The target is a nucleotidyltransferase domain-containing protein from Cohnella, possibly one domain of it: MGTQVDFLVERCKAFAVILFGSAVKGQLRVDSDVDIAFLAHGQMSAYDRFMEAQRLSDLLKRDADLIDFSETSTVMQAQIVTTGKLLYDSEPSNRQKAFMVALKSYALLNEERAEIVKAFEKGPGG
The starting binder is an antibody Fv, a heavy and a light variable domain: VH: EVQLVESGGGLVQPGGSLRLSCAASGFTLSDYISHWVRQAPGKGLEWVAKIFPVEGITYYADSVKGRFTISADTSKNTAYLQMNSLRAEDTAVYYCSRSYLSTKRNALHYWGQGTLVTVSS VL: DIQMTQSPSSLSASVGDRVTITCRASQDISFRLAWYQQKPGKAPKLLIYSASTLQSGVPSRFSGSRSGTDFTLTISSLQPEDFATYYCQQYNADTPNTFGQGTKVEIK

A model of the two together, with the target as the first chain:
């Protein structure tokens, strides 16, 4: 746990680190995957993040994926916020703002999908 | 529907050049790693090259290094394999394939149907 | 480059048999190994990734395992449609993604 936080702070300049997926549910097996999201102020290229994910996987001796919270989908952000375990937070105000924006965006997305479903159910003529 | 369609194969003399194209549809090429894999008649699979999207970073098999160049044109949603200084041992069916930008799932989960390159006098 | 040594090169089996194919990496590749099936005249098909994870739509009679740098593909009860050639491949991000030599599974 501390090992993956230290890695992300040093190599990805993370100010927050969130564990999610099967590891959060306490269902972690020896061969289970580890899904980790991070927040950082700078941008890391997709190639560099992919390489750091491989380095982290080797360090942890299990498959790990890294997700840049700011660059993933609204649905994934909401999942991370609602089901994830916050492992590290050196900037609580910035982290809380990012989480609130993600939840608001997800709520808006659901309203838009509900309107589309309603329009489809009423049929053409509507 | 996801499709990868290879083209540009044919007969070429030793020392010649050929450019293969891999036209992608149903997905955005720059979201995936593009690969070329070849198979000589009656032989096994040989990985040839890959290109990481956006940054354009490339890797090659030693057997083709210096002679082949993988590239991608995101505006055409197409990957390419430029093959120079061709040799008889380059005769193969060439497949294009893609993998996810995910270390867990970075296997070749979708393949085209291949294009034949024959290098012969 | 990472060498993938696959064995056997061929085997004969009957419908219903348990089939085991092995693949050894020349260095540590963690779990980054895939298994493919190829039938004559067709492109390869992904069966297993991450050493043991079954690709969607692949029958549960296929399984994969890892012990260090040794990897195994098992078909628990061979079916007529399983006669094909099988390949392992390592997929480390910063290397050429080398295939094993292949194993042809033939009907006895």
């Amino acid at each position: 746990m501390g090992t993956q936080v230290d890695f992300l702070v040093e190599r990805c300049k993370a100010f927050a680190v969130i564990l999610f997926g099967s590891a959060v549910k306490g269902q972690l097996r020896v061969d289970s995957d580890v899904d980790i999201a991070f927040l950082a102020h700078g941008q890391m290229s997709a190639y560099d993040r992919f390489m750091e994910a491989q380095r982290l996987s080797d360090l942890l001796k299990r498959d790990a994926d890294l997700i840049d919270f700011s660059e993933t989908s609204t649905v994934m952000q909401a999942q991370i916020v609602t089901t994830g375990k916050l492992l590290y937070d050196s900037e609580p105000s910035n982290r809380q703002k990012a989480f609130m924006v993600a939840l608001k965006s997800y709520a808006l997305l659901n309203e838009e999908r509900a309107e589309i479903v309603k329009a489809f159910e009423k049929g053409p003529g509507g | 529907e996801v499709q990868l369609v290879e083209s540009g194969g044919g007969l070429v003399q030793p020392g010649g050049s050929l450019r293969l194209s891999c036209a992608a549809s149903g997905f955005t090429l720059s979201d995936y790693i593009s690969h070329w894999v070849r198979q000589a008649p009656g032989k096994g699979l040989e990985w040839v090259a890959k290109i990481f999207p956006v940054e354009g970073i490339t890797y090659y098999a030693d057997s083709v290094k210096g002679r082949f160049t993988i590239s991608a044109d995101t505006s055409k949603n197409t990957a390419y394999l430029q093959m120079n200084s061709l040799r008889a041992e380059d005769t193969a069916v060439y497949y294009c394939s893609r993998s996810y930008l995910s270390t867990k799932r970075n296997a070749l989960h979708y393949w085209g149907q291949g294009t034949l390159v024959t290098v012969s006098s | 480059d990472i060498q993938m040594t696959q064995s056997p090169s061929s085997l004969s089996a009957s419908v219903g048999d348990r089939v085991t194919i092995t693949c050894r990496a020349s260095q540590d590749i963690s779990f980054r190994l895939a298994w493919y099936q190829q039938k004559p005249g067709k492109a390869p098909k992904l069966l297993i990734y991450s050493a043991s994870t079954l690709q969607s739509g692949v029958p549960s009679r296929f399984s994969g395992s890892r012990s260090g740098t040794d990897f195994t593909l098992t078909i628990s009860s061979l079916q007529p449609e399983d006669f094909a050639t099988y390949y392992c491949q390592q997929y480390n991000a910063d290397t050429p993604n080398t295939f094993g030599q292949g194993t042809k599974v033939e009907i006895k």

Numbering runs sequentially along each chain. The site combined a helical surface, with Y47, F50, M51, A53 and Q54 at its centre and S57 and D58 further along, and a group of acids: D33, D35, D63 and D65. In the starting model, heavy F52 and I33 covered the aromatic part, heavy K104 reached the acids, and light R32 paired with D58. Every structure and every ranking described here was computed, not measured, so experiments could disagree.

The first mutant carried two light-chain replacements, R32→K in CDR-L1 and D94→E in CDR-L3. R32 had packed on Q54 and formed a salt bridge with D58; D94 had packed on M51 and hydrogen-bonded to Q54. Predicted affinity decreased. K32 made only slight contact with Q54, S57 and D63, while E94 kept M51 and gained a salt bridge with R55. Lysine kept the positive charge but not the modelled D58 pairing, which may have contributed to the loss.

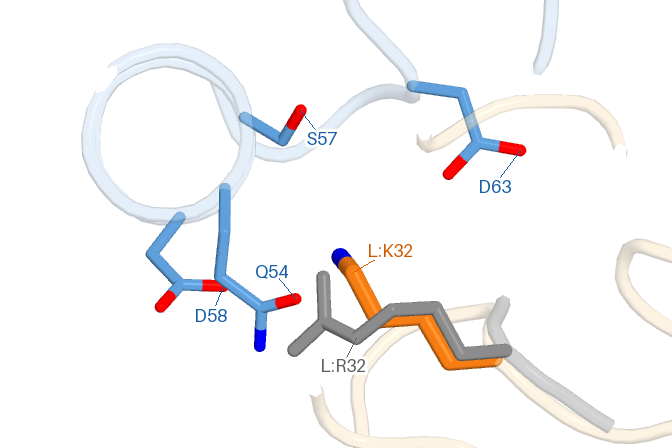
Light R32→K near target Q54, S57, D58 and D63, with the old side chain in gray, the new one in orange and target residues in blue. Only one of the repeated predictions is pictured each time, with dashes for its possible hydrogen bonds; some don't hold up in repeat predictions, and the text doesn't count them.

Next came light S30→K in CDR-L1 with light A93→F in CDR-L3. S30 had brushed D58; A93 had packed on F50 and M51, its backbone hydrogen-bonding to Q54. The pair was predicted to be severely damaging. Neither new side chain could be placed reliably, so the contacts explain little, though phenylalanine's bulk may have been hard to fit in alanine's place.

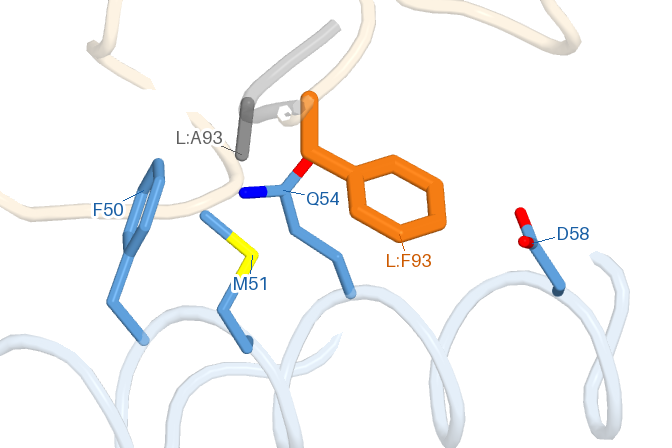
Light A93→F beside target F50, M51, Q54 and D58.

Another mutant paired heavy S102→G in CDR-H3 with light N92→H in CDR-L3. S102 had hydrogen-bonded to D65, and N92 had lightly touched Q54. Predicted affinity decreased, even though H92 gained a hydrogen bond to D58. G102 only grazed F50 and Q54. Glycine has no side chain with which to keep the D65 bond, a plausible part of the cost.

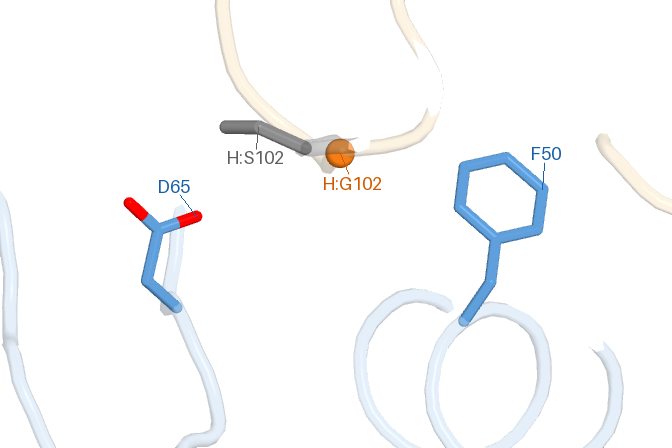
Heavy S102→G near target F50 and D65.

Heavy N106→Q in CDR-H3 was then combined with light A93→G. N106 had packed on F50, and A93 had its contacts with F50, M51 and Q54. This mutant, too, was predicted to be damaging. Q106 still packed on F50, and G93 kept its backbone hydrogen bond to Q54 but lost the packing on F50 and M51. The missing methyl group may have mattered, though the two replacements were not separated.

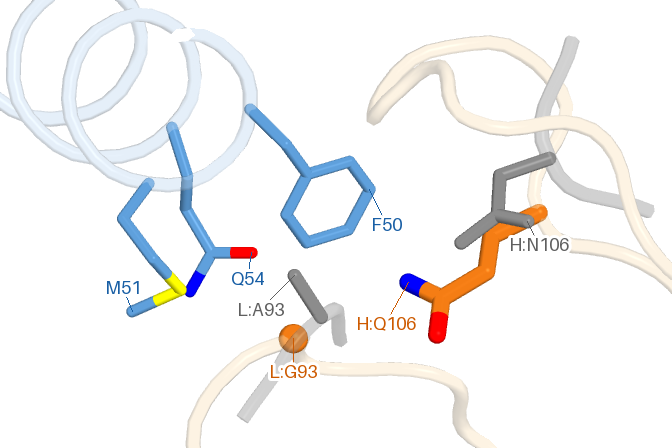
Light A93→G and heavy N106→Q around target F50, M51 and Q54.

Heavy I33→L in CDR-H1 and light R32→Q came together. I33 had packed on F50; R32 had held D58 and packed on Q54. Predicted affinity fell sharply. L33 had no lasting contact with the target, while Q32 hydrogen-bonded to Q54 but left D58 unpaired. Glutamine is neutral, so the lost charge pairing is one likely reason.

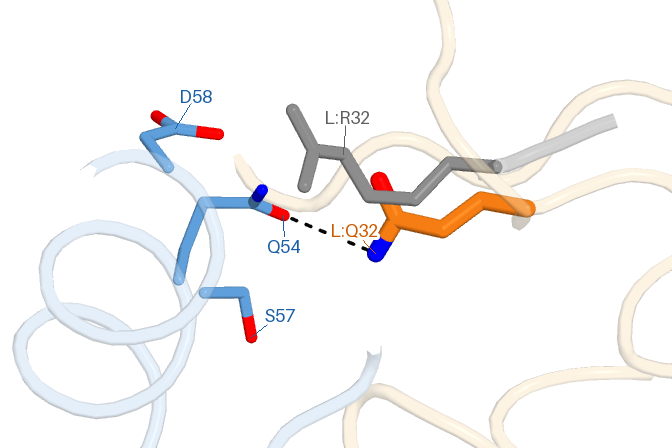
Light R32→Q near target Q54, S57 and D58.

Heavy I57→N in CDR-H2 was tried with light A93→V. I57 had packed on Y47, and A93 was again the small residue against F50 and M51. Predicted affinity decreased. Both positions kept their packing, and V93 even added Q54, so lost contacts at these sites cannot explain the result. Heavy E55 did lose a hydrogen bond to the backbone of Y47, but that link is uncertain.

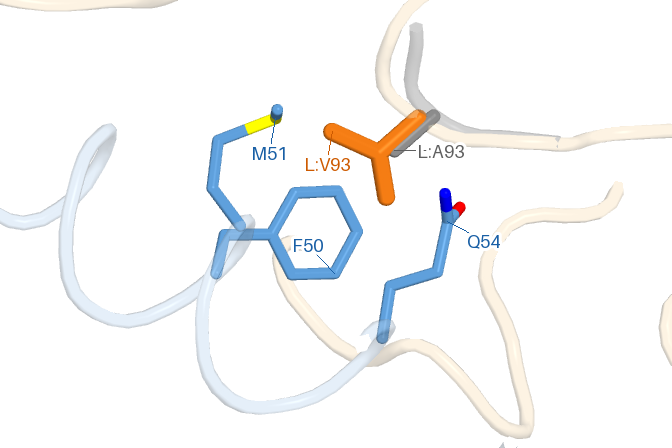
Light A93→V against target F50, M51 and Q54.

Heavy F52→R in CDR-H2 was joined by light S50→L in CDR-L2. F52 had packed on Y47 and F50, and S50 had hydrogen-bonded to D63. The mutant was predicted to be severely damaging. No reliable placement emerged for either new side chain. Putting a charge where an aromatic ring had met two others is a reasonable suspect, but the leucine shares the blame.

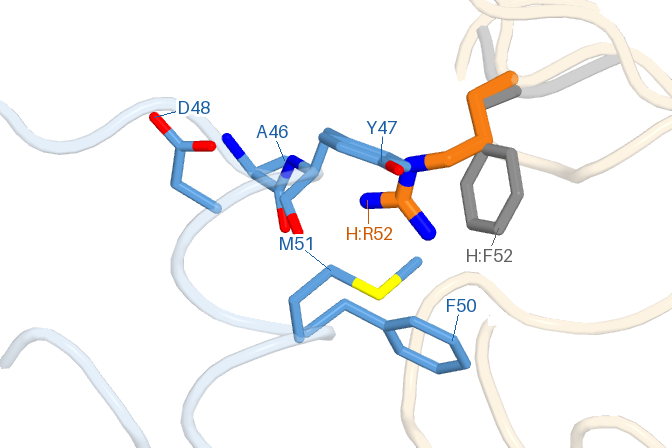
Heavy F52→R, laid onto the earlier design's pose, near target A46, Y47, D48, F50 and M51.

Then heavy T103→K in CDR-H3 met light R32→H. T103 had packed on F50, A53 and Q54 and hydrogen-bonded to the backbone of A64, with its own backbone bonded to D65. R32 had held D58. Predicted affinity dropped by a wide margin. K103 formed a salt bridge with D63 but no longer packed on F50, and H32 barely met Q54. One new charge pair apparently did not make up for the contacts lost at both positions.

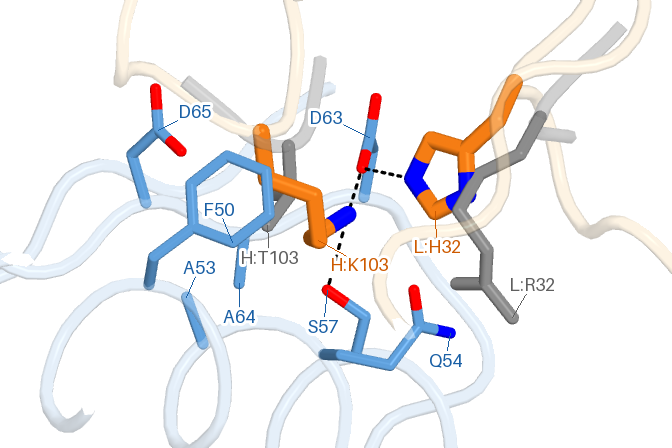
Heavy T103→K and light R32→H near target F50, A53, Q54, S57, D63, A64 and D65.

Heavy I33→L returned, this time with heavy Y59→Q in CDR-H2. I33 had packed on F50, and Y59 had hydrogen-bonded to Y47. The pair was predicted to be tolerated, with affinity about level with the incumbent, which stayed in place. Neither new residue kept a steady contact, and the model does not show why this cost so little. It does suggest that light R32→Q did most of the harm when it accompanied I33→L.

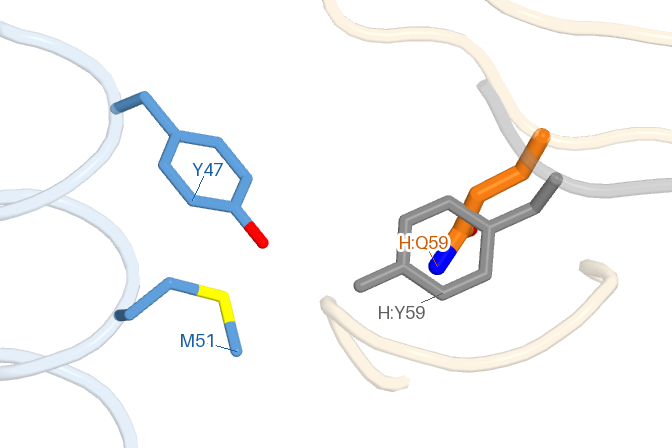
Heavy Y59→Q near target Y47 and M51.

Light F31→Y in CDR-L1 and light S50→G in CDR-L2 made the following mutant. F31 had packed on R62 and D63; S50 had hydrogen-bonded to D63. Predicted affinity was essentially unchanged, and the incumbent remained the starting design. Y31 only skimmed D63 and G50 touched nothing steadily, so these light-chain contacts with D63 may have counted for little.

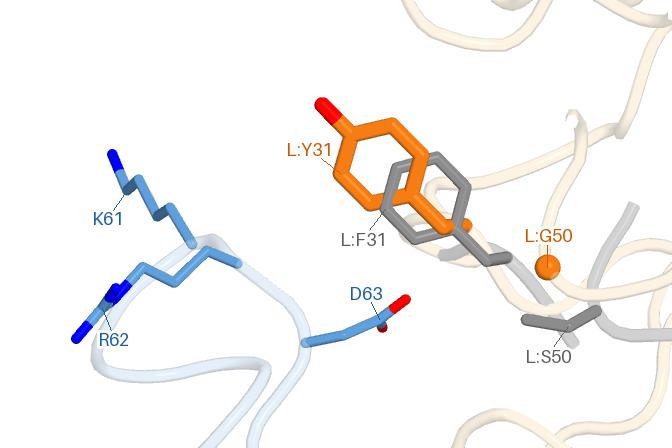
Light F31→Y and light S50→G beside target K61, R62 and D63.

Heavy S102→N was paired with light S30→G. S102 had its hydrogen bond to D65, and S30 had only brushed D58. The pair was predicted to be advantageous and became the incumbent, carrying N102 and G30 forward. N102 kept the bond to D65, and neighbouring heavy L101 now packed on F50. Yet heavy K104 lost its salt bridge with D35, so the contacts do not clearly account for the gain.

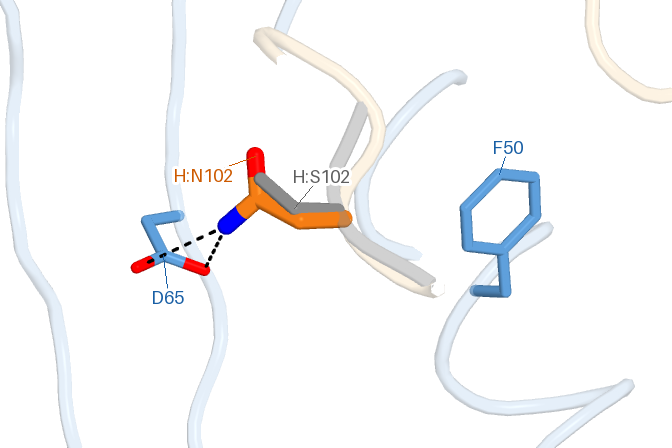
Heavy S102→N near target F50 and D65.

On that background, heavy E55→Q in CDR-H2 went in with light S52→T in CDR-L2. E55 had packed on S45 and Y47 and hydrogen-bonded to S45 and to the backbone of A46 and Y47; S52 had touched nothing steadily. The change was predicted to be tolerated, without displacing the incumbent. Q55 kept the packing but none of the hydrogen bonds, which suggests that those bonds added little.

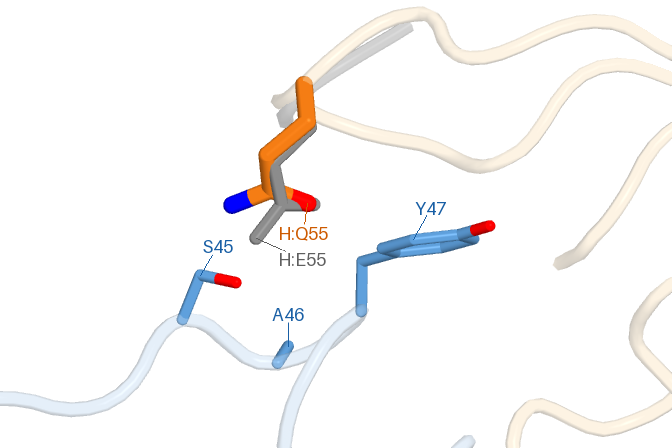
Heavy E55→Q near target S45, A46 and Y47.

Heavy E55→Y was next, with heavy N102→P. E55 had the contacts just described, and N102 had hydrogen-bonded to D65. Predicted affinity fell steeply. Y55 packed on S45, A46 and Y47, so that position stayed engaged, but P102 only grazed D65. Proline's side chain cannot hydrogen-bond, and the lost D65 link may explain part of the fall.

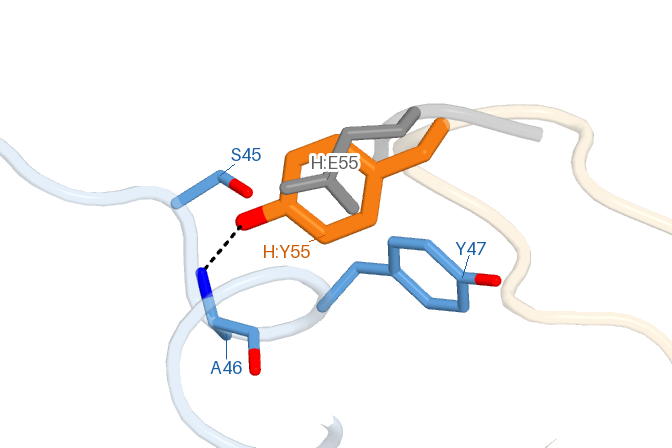
Heavy E55→Y near target S45, A46 and Y47.

Heavy N102→S restored the starting residue there, alongside heavy T103→V. N102 had bonded to D65, while T103 had packed on F50, A53 and Q54. Predicted affinity increased, and S102 and V103 joined G30 in the new incumbent. S102 kept the bond to D65. V103 held the same packing and its backbone hydrogen-bonded to D65. A nonpolar valine probably suited the surface of F50 and A53.

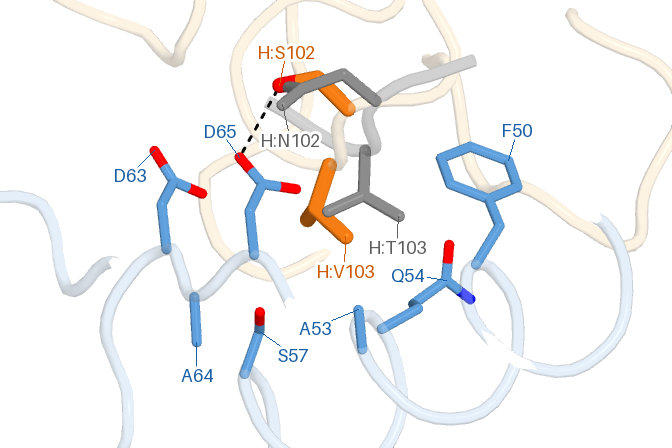
Heavy T103→V and heavy N102→S near target F50, A53, Q54, S57, D63, A64 and D65.

Heavy Y100→E in CDR-H3 was combined with light G30→L. Neither Y100 nor G30 had a steady contact with the target. The mutant was predicted to be advantageous, and E100 and L30 were carried forward. E100 merely grazed F50, but L30 packed on S57, K61, R62 and D63. Heavy K104 also regained D35. Leucine's larger side chain offered contact that glycine could not, a likely contribution, though E100's share is unknown.

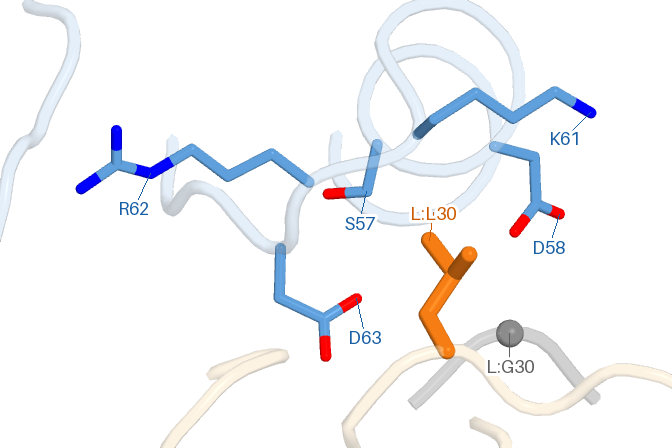
Light G30→L near target S57, D58, K61, R62 and D63.

Against this incumbent, heavy S102→G was tried again, now with light L30→F. S102 had bonded to D65, and L30 had its four packing partners. Predicted affinity decreased. G102 lightly touched F50 and D65, while F30 packed on only D58 and K61. The lost hydrogen bond and the narrower packing both fit the result, and the model cannot divide the cost between them.

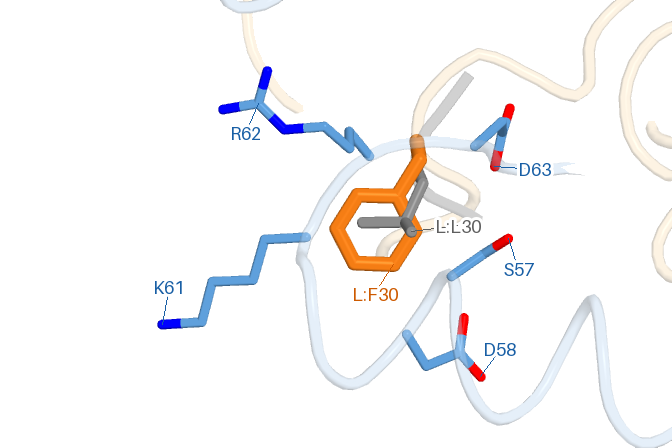
Light L30→F near target S57, D58, K61, R62 and D63.

Heavy V103→T was then combined with heavy K104→R. V103 had packed on F50, A53, Q54 and D63, with a backbone bond to D65. K104 had salt bridges with D33 and D35, a hydrogen bond to the backbone of V34, and packing on D63 and D65. The pair was predicted to be damaging. T103 lost F50 and D63 but bonded to D65 and the backbone of A64; R104 paired with D33, D35 and D65 but lost V34. Charge at 104 was preserved, so the weaker packing may have mattered more.

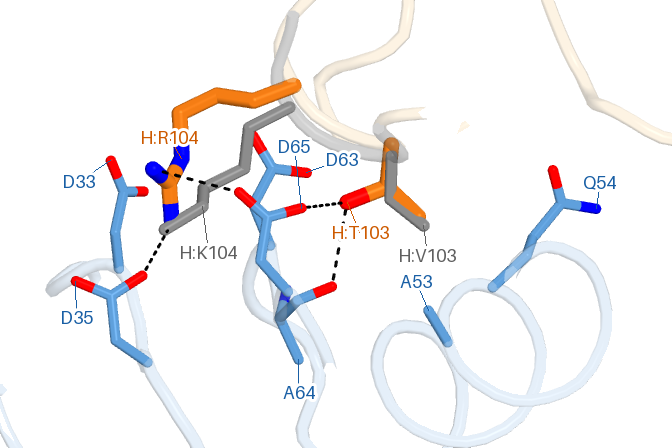
Heavy V103→T and heavy K104→R near target D33, D35, A53, Q54, D63, A64 and D65.

The best design overall was therefore the incumbent with heavy E100 and V103 and light L30, its three differences from the start. Its predicted affinity was far higher than the starting design's: VH: EVQLVESGGGLVQPGGSLRLSCAASGFTLSDYISHWVRQAPGKGLEWVAKIFPVEGITYYADSVKGRFTISADTSKNTAYLQMNSLRAEDTAVYYCSRSELSVKRNALHYWGQGTLVTVSS VL: DIQMTQSPSSLSASVGDRVTITCRASQDILFRLAWYQQKPGKAPKLLIYSASTLQSGVPSRFSGSRSGTDFTLTISSLQPEDFATYYCQQYNADTPNTFGQGTKVEIK

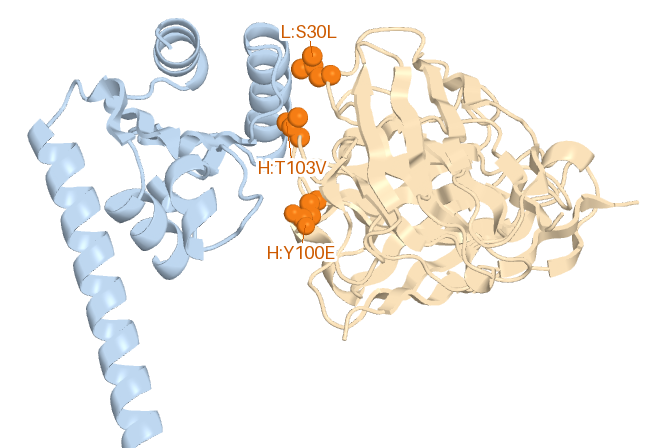
The whole final complex, target in pale blue and binder in pale orange, with side chains that differ from the start as orange spheres.

What did the predictions favor for this target? Against Y47 and F50, they favored keeping heavy F52 aromatic; arginine there went with a steep loss, though light S50→L was present too. At heavy 103, beside F50 and A53, valine looked best, and lysine and threonine each appeared in weaker mutants. Heavy 102 wanted a small polar side chain that could reach D65: serine and asparagine both served, while glycine and proline came with losses.

The acids favored positive charge. Heavy K104 spanned D33 and D35, and arginine was not shown to be better. Light R32 deserved protection for its pairing with D58, since lysine, glutamine and histidine all appeared in weaker mutants. Light 93 was best left as alanine, because glycine, valine and phenylalanine all coincided with losses. At light 30, leucine looked favorable over K61 and R62, whereas lysine and phenylalanine did not.

Heavy 33, 55 and 59 and light 31 and 50 offered more freedom, at least for the milder replacements. Most of these lessons come from paired changes, so they are best treated as predictions to test one residue at a time.